# Designing a nanobody against a Bacteroidota cyclase

The target is a cyclase from Bacteroidota.

Target sequence: MNVIVKVSMANYDKWKEAFDNHTERATICDESKTTVGKVTDTSCIVMLYDVDMQGMQELMGSEFMINLSKEMQIINEEMHSFSPLQP

Starting nanobody, numbered sequentially along the chain: QLQLVESGGGLVQPGGSLRLSCEASGFTSDVSFSYWYRQAPGKQRELVAFISFRGRPAYADSVKGRFTISRDNAKNTVYLQMNSLRPEDTAIYYCAKWYFTENEFSVYWGKGTPVTVSS

Co-folded model of the target and the binder:
């Protein structure tokens, strides 16, 4: 499943550094396609491809992700799935 | 129609207690994460409490030991018991539900319930 998330956080640069250093994400999606688009200093769009939804559930519910969300004030404002683009 | 409705907010004196409810309707699966957030005037929305689909809770440091999140699956309802309330707990409280299936990746937000802690 391909997913898109609108994310808010206290500071984009700090969030992006933590996001880039989170290597466990590669176990649940195709990191070669992972795309981040900065929207403001406190918001961005994230696209993840070929996501293992069970793995995503476990990752998003982990103590690491919960603690990170508290530290950086991360809020997933919108979450959607989308179909693959044309071949 | 997937909907979340918060209730139980109001005006309370410092040291008092309130119980917030978040009733979910239209959801067909228990595989979801439930959150309470709050937003005070002029501030960013912040996480208050979380409960996983397995029932494990987590809390912001500012509310640990005072707030308890719980779930009643028979009523499709998540609760936030707020004890020893302080003026700094004054905010609009929002519930959110992350709904993850093989076919869905969604977050649903309630409209919020205001809580005021003042003498």
């Amino acid at each position: 499943m391909n997913v898109i998330v609108k994310v808010s956080m206290a500071n984009y640069d700090k969030w992006k550094e933590a996001f880039d250093n989170h290597t466990e994400r590669a176990t649940i999606c195709d990191e070669s396609k992972t795309t981040v688009g900065k929207v403001t200093d406190t918001s961005c769009i994230v696209m993840l491809y070929d996501v293992d939804m069970q793995g995503m559930q476990e990752l998003m519910g982990s103590e690491f992700m919960i603690n990170l969300s508290k530290e950086m004030q991360i809020i997933n404002e919108e979450m959607h799935s989308f179909s693959p683009l044309q071949p | 129609q997937l909907q979340l409705v918060e209730s139980g907010g109001g005006l309370v004196q410092p040291g008092g207690s309130l119980r917030l409810s978040c009733e979910a309707s239209g959801f067909t699966s228990d595989v979801s994460f439930s959150y309470w957030y709050r937003q005070a005037p002029g501030k960013q929305r912040e996480l208050v409490a979380f409960i996983s689909f397995r029932g494990r809770p987590a809390y912001a440091d500012s509310v640990k030991g005072r707030f308890t999140i719980s779930r009643d699956n028979a009523k499709n309802t998540v609760y936030l018991q707020m004890n020893s309330l302080r003026p700094e707990d004054t905010a609009i409280y929002y519930c959110a539900k992350w709904y993850f299936t093989e076919n869905e990746f969604s977050v649903y937000w309630g409209k919020g319930t205001p809580v005021t802690v003042s003498s």

All structures and binding changes here are computed predictions, not laboratory measurements.

## Round 1: F100V, T101Q, E104T

Q: If the binder carries F100V, T101Q and E104T, does its predicted binding get stronger?

A: No, it is predicted to weaken greatly, so the starting design stays. In the binder's CDR3 loop, F100 rests against target Q57, M60 and M79, while T101 and E104 only graze the target. The variant cannot be placed reliably, so there are no new contacts to explain the loss.

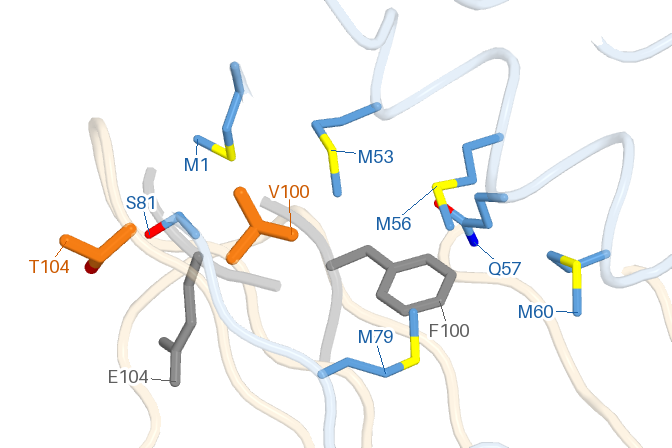
F100V and E104T near target M53, Q57, M60 and M79, with old side chains gray, new ones orange and target residues blue. Only one of the repeated predictions is pictured each time, with dashes for its possible hydrogen bonds; only those that persist from model to model count as bonds in the text.

## Round 2: A58Q, Y59E, N103Y

Q: Do A58Q, Y59E and N103Y improve recognition of the target?

A: No, predicted recognition is about the same, and the swaps are dropped. In CDR2, Q58 makes fuller contact with target I66 than alanine does, but E59 loses the backbone hydrogen bond to target K70. Binder R45 also loses its salt bridge to target E77, while position 103 stays peripheral. Gains and losses may cancel.

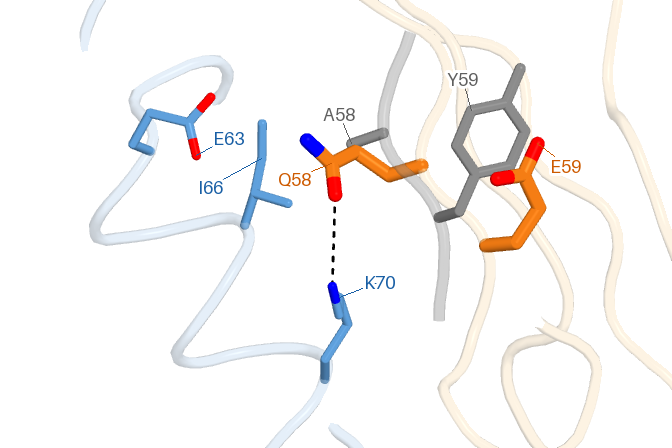
A58Q and Y59E beside target E63, I66 and K70.

## Round 3: A58D

Q: Is A58D an upgrade over the best design so far?

A: Yes, it is a predicted upgrade, and it is kept. Where alanine hardly reaches target I66, aspartate lies against it and forms a salt bridge with target K70. Binder F100 also gains contact with target M56. Pairing a negative charge with the lysine on this target helix is the likeliest benefit.

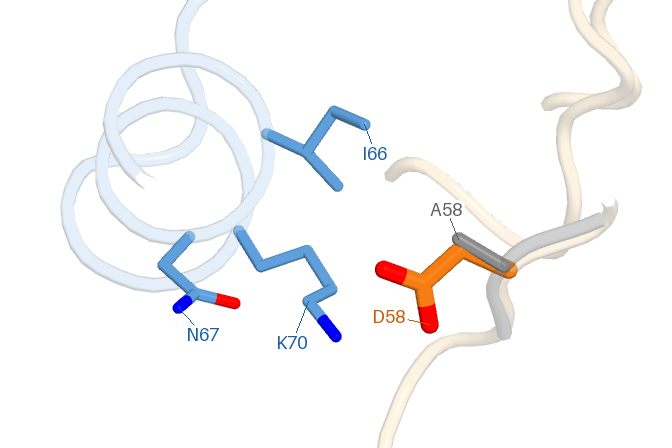
A58D beside target I66, N67 and K70.

## Round 4: W98Y, F105V, S106G

Q: Would W98Y, F105V and S106G make binding stronger?

A: No, modelled binding stays about level, and the set is not kept. Y98 retains tryptophan's contacts with target M60, N76 and M79 and adds a hydrogen bond to the N76 backbone. V105 gains target M1 and S81 but gives up V5 and a backbone hydrogen bond with H80. Position 106 remains marginal, and binder R54 loses its salt bridge to target E58.

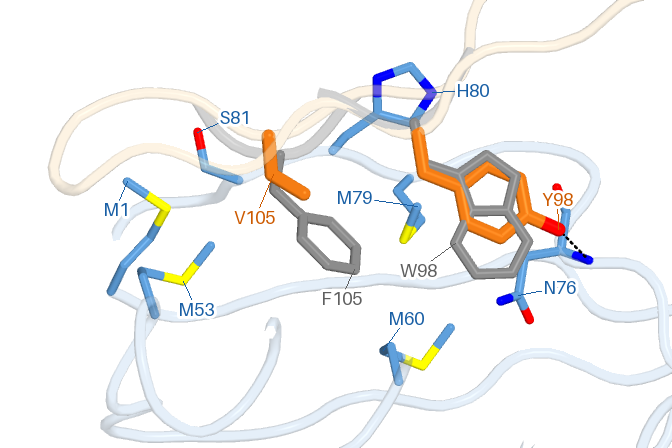
F105V and W98Y among target M53, M60, N76, M79 and H80.

## Round 5: W98Y, F100I, F105V

Q: Do W98Y, F100I and F105V confer better recognition?

A: Yes, predicted recognition improves, and all three carry forward. Y98 and V105 behave as in round 4. I100 touches the same target residues as phenylalanine (M56, Q57, M60 and M79) and restores the starting design's backbone hydrogen bond to Q57. Binder V107 and W109 gain contact with target E77. Isoleucine may suit this methionine-rich surface, although keeping S106 also separates this design from round 4.

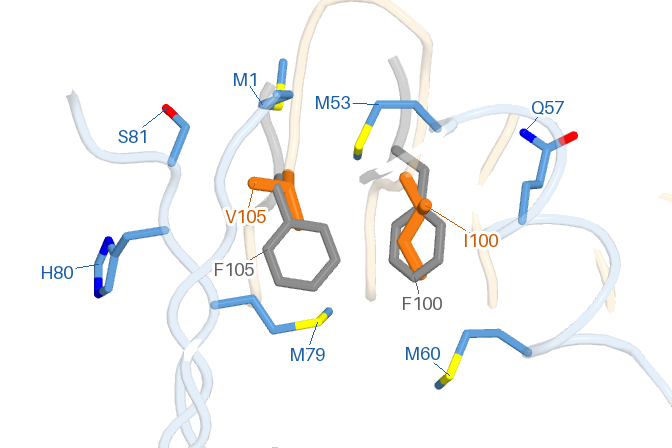
F105V and F100I among target M53, Q57, M60, M79 and H80.

## Round 6: F33M, R56N, D58F

Q: Are F33M, R56N and D58F an upgrade for binding?

A: No, they are a predicted downgrade and are discarded. In CDR1, F33 spans target Q57, M60 and G61, whereas methionine reaches only M60. F58 still meets target I66 but has no charge to pair with K70, and N56 loses arginine's faint contacts. The missing ring at 33 and the missing salt bridge are both plausible causes.

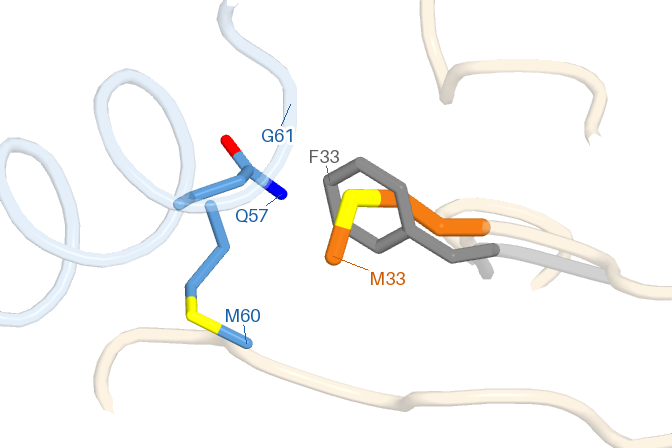
F33M beside target Q57, M60 and G61.

## Round 7: Y98E, N103I, V107R

Q: With Y98E, N103I and V107R, does the binder hold more tightly?

A: No, its computed binding weakens, so none is kept. E98 hydrogen-bonds to target N76 but loses the ring's contact with M60. R107 leaves target E77 and E78 for N76, forming no salt bridge with either glutamate, and I103 stays at the rim. Charged side chains may be poor partners for the nonpolar target M79, which both E98 and R107 touch.

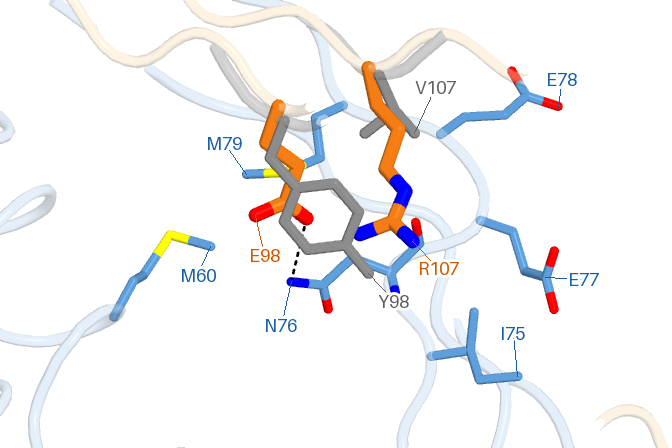
V107R and Y98E near target M60, N76, E77, E78 and M79.

## Round 8: V31P, R56K, T101S

Q: Does recognition improve with V31P, R56K and T101S?

A: Yes, it is predicted to improve, and all three join the best design so far. Their own contacts do not explain this: P31 and K56 have no stable partner, and S101 only brushes the target. However, binder S32 now touches and hydrogen-bonds to target Q57, while binder F33 loses its contact there. Proline may shape CDR1 to present its neighbour, but no variant tests it alone.

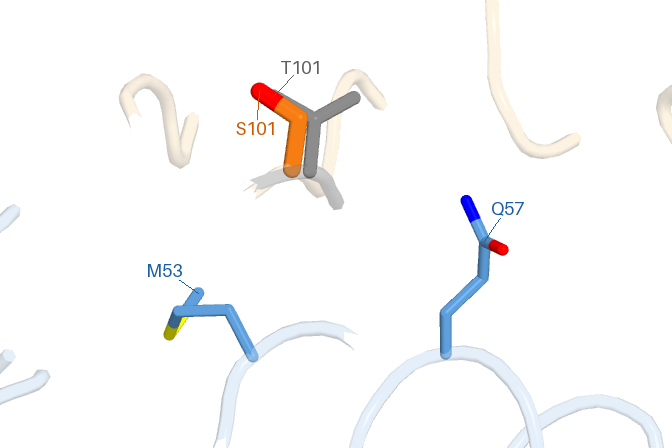
T101S near target M53 and Q57.

## Round 9: F53N, Y98W, S106I

Q: Do F53N, Y98W and S106I upgrade the best design so far?

A: No, the prediction is a downgrade, and they are dropped. Binder F53 leans on target Q57, which the smaller asparagine scarcely reaches. W98 keeps tyrosine's neighbours but loses its hydrogen bond to the target N76 backbone, and I106 adds no real contact. Either loss could contribute, as could binder I100 parting from target M60.

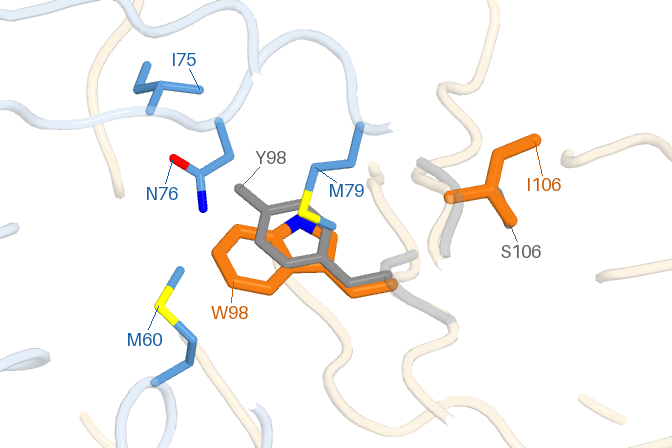
Y98W and S106I near target M60, I75, N76 and M79.

## Round 10: Y59W, I100W, S101Y

Q: If the binder carries Y59W, I100W and S101Y, does binding strengthen?

A: No, it is expected to weaken sharply, and the set is rejected. W59 preserves the backbone bond to target K70, and Y101 finds no steady partner. W100 shifts from target M79 toward M53 and M56. Binder S32 loses target Q57, and binder Y98 bonds to target N76 without its former hold on the backbone. Tryptophan may be too bulky at 100.

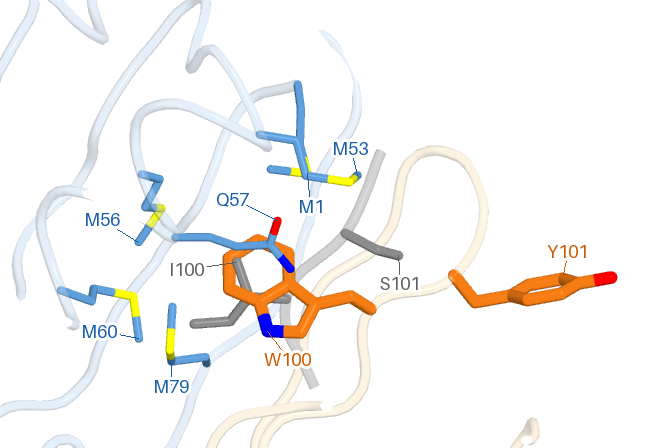
I100W and S101Y near target M53, M56, Q57, M60 and M79.

## Round 11: V107A

Q: Does V107A confer improved recognition?

A: No, modelled recognition is essentially unaffected, and valine stays. Valine touches target E77, E78 and M79, while alanine retains only E78. Binder D58 also comes near the like-charged target E63. Valine's extra reach along this target strand apparently contributes little.

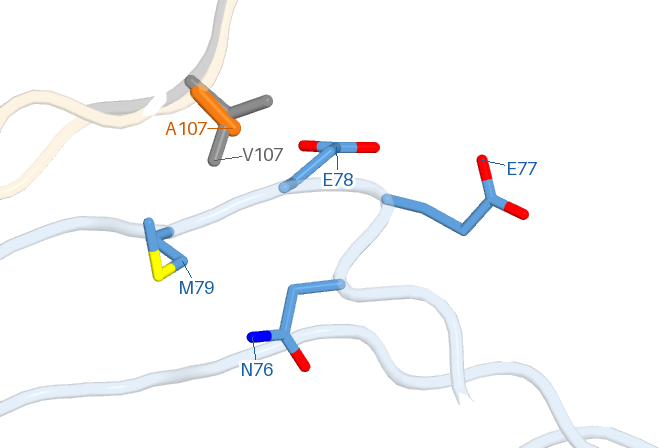
V107A beside target N76, E77, E78 and M79.

## Round 12: S32V, S106R, V107A

Q: Is the combination of S32V, S106R and V107A an upgrade?

A: No, it is predicted to be a sideways move and is not adopted. V32 still touches target Q57 but lacks serine's hydroxyl and loses the hydrogen bond. The long R106 reaches target H80, while A107 only skims the strand. Either the S32 bond is dispensable or the new contact offsets its loss.

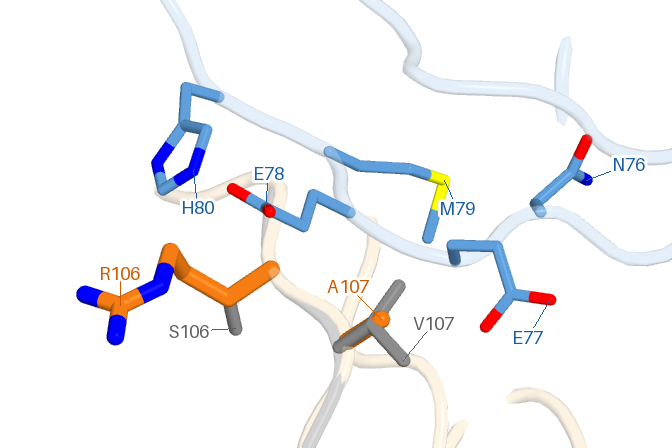
V107A and S106R along target N76 to H80.

## Round 13: F33Y, Y98F, S101G

Q: Would binding get stronger with F33Y, Y98F and S101G?

A: No, predicted binding is much weaker, and the swaps are discarded. Y33 gains a hydrogen bond to the target Q57 backbone but leaves M60, and binder S32 loses its hold on Q57. Lacking a hydroxyl, F98 loses the bond to the target N76 backbone, and it also leaves M79. G101 remains peripheral. Both rings seem to sit less well against the target's methionines.

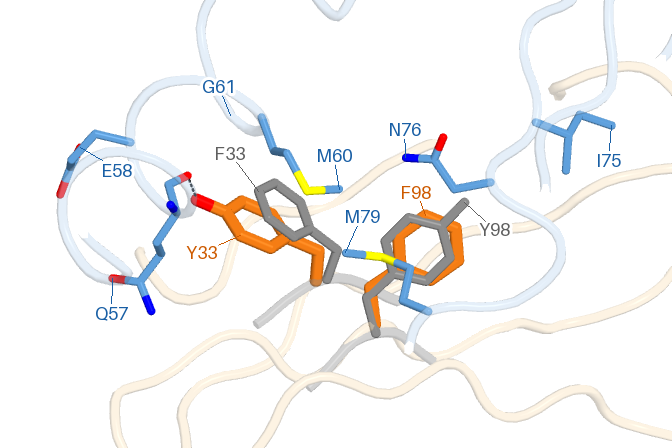
Y98F and F33Y near target Q57, M60, G61, N76 and M79.

## Round 14: I100V

Q: Does I100V help the binder recognize the target?

A: No, computed recognition is about unchanged, and isoleucine stays. Valine keeps target Q57 and M60 and the backbone hydrogen bond, trading M79 for M56. Since valine is tolerated here, the large loss in round 1 probably involves the accompanying swaps or the different surrounding sequence.

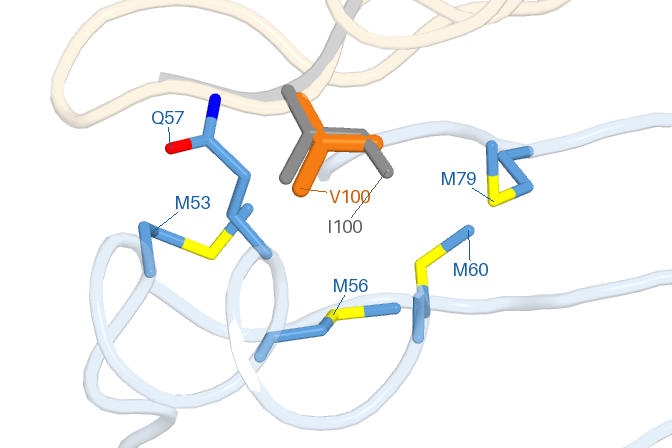
I100V among target M53, M56, Q57, M60 and M79.

## Round 15: Y98F, N103D, S106R

Q: Are Y98F, N103D and S106R a step up from the best design so far?

A: No, they are a predicted step down and are dropped. F98 again loses target M79 and the bond to the N76 backbone, and binder S32 again separates from target Q57. D103 and R106 make only glancing contact. That points toward the tyrosine hydroxyl, though its removal is not tested alone.

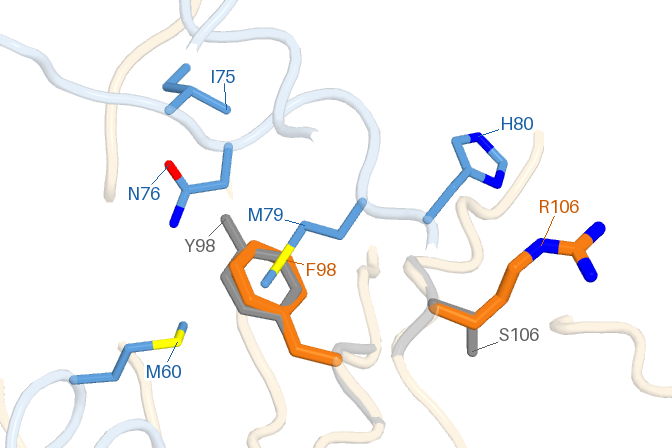
Y98F and S106R near target M60, N76, M79 and H80.

## Round 16: F33V, I100L, N103S

Q: Does a binder carrying F33V, I100L and N103S bind more strongly?

A: No, it is predicted to bind far more weakly, so none is kept. The short V33 loses the ring's contacts with target M60 and G61. L100 keeps target M79 and the backbone bond but packs against M53 instead of Q57 and M60. Binder S32 and S103 also lose contact. Uncovering the target helix around M60 may explain the fall.

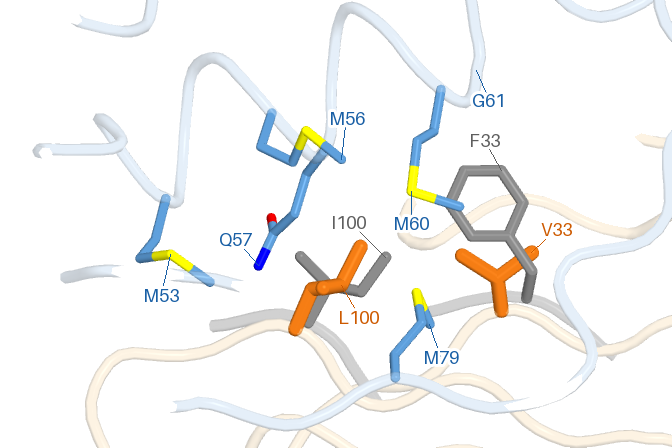
I100L and F33V near target M53, Q57, M60, G61 and M79.

## Round 17: F33R, D58R, S106R

Q: Do F33R, D58R and S106R confer improved recognition?

A: No, predicted recognition worsens greatly, and the set is rejected. R33 bonds to the target Q57 backbone but abandons M60 and G61. R58 pairs with target E63 in place of K70, and R106 reaches target H80. Binder I100 loses target M79 and its bond to Q57. The new polar contacts apparently cannot replace what is lost.

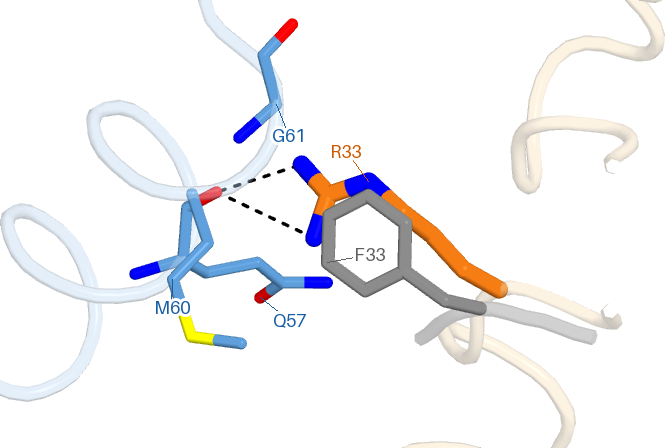
F33R beside target Q57, M60 and G61.

## The resulting design and what the target wants

The best design overall comes from round 8 and carries V31P, R56K, A58D, W98Y, F100I, T101S and F105V. It is predicted to bind far better than the start, with a confidently modelled interface.

Final sequence: QLQLVESGGGLVQPGGSLRLSCEASGFTSDPSFSYWYRQAPGKQRELVAFISFRGKPDYADSVKGRFTISRDNAKNTVYLQMNSLRPEDTAIYYCAKYYISENEVSVYWGKGTPVTVSS

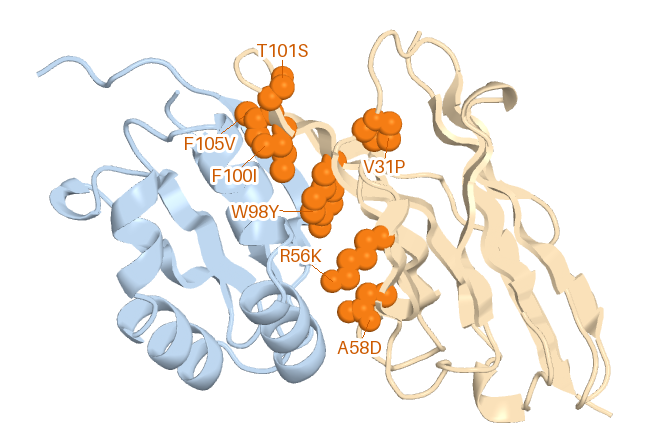
The whole final complex, with the target pale blue, the binder pale orange and side chains that differ from the start as orange spheres.

The predictions favor nonpolar cover for target M60 and M79, supported by a few polar contacts. On the binder, that means phenylalanine at 33, isoleucine or valine at 100, and tyrosine at 98, where it can also bond to the target N76 backbone. Aspartate at 58, facing target K70, is the only gain traced to a single swap.

Around these, binder S32 and F53 meet target Q57, and the nonpolar binder V105 covers target V3, M53 and M79. The untested framework residues Y37, R45 and W109 sit against target I75, with the latter two also bonding to E77. Binder position 107 tolerates alanine.

The predictions disfavor designs that replace F33 or Y98, remove the negative charge at 58, or put tryptophan or leucine at 100. Each of these warnings comes from combined swaps, so the blame on any one position is an inference.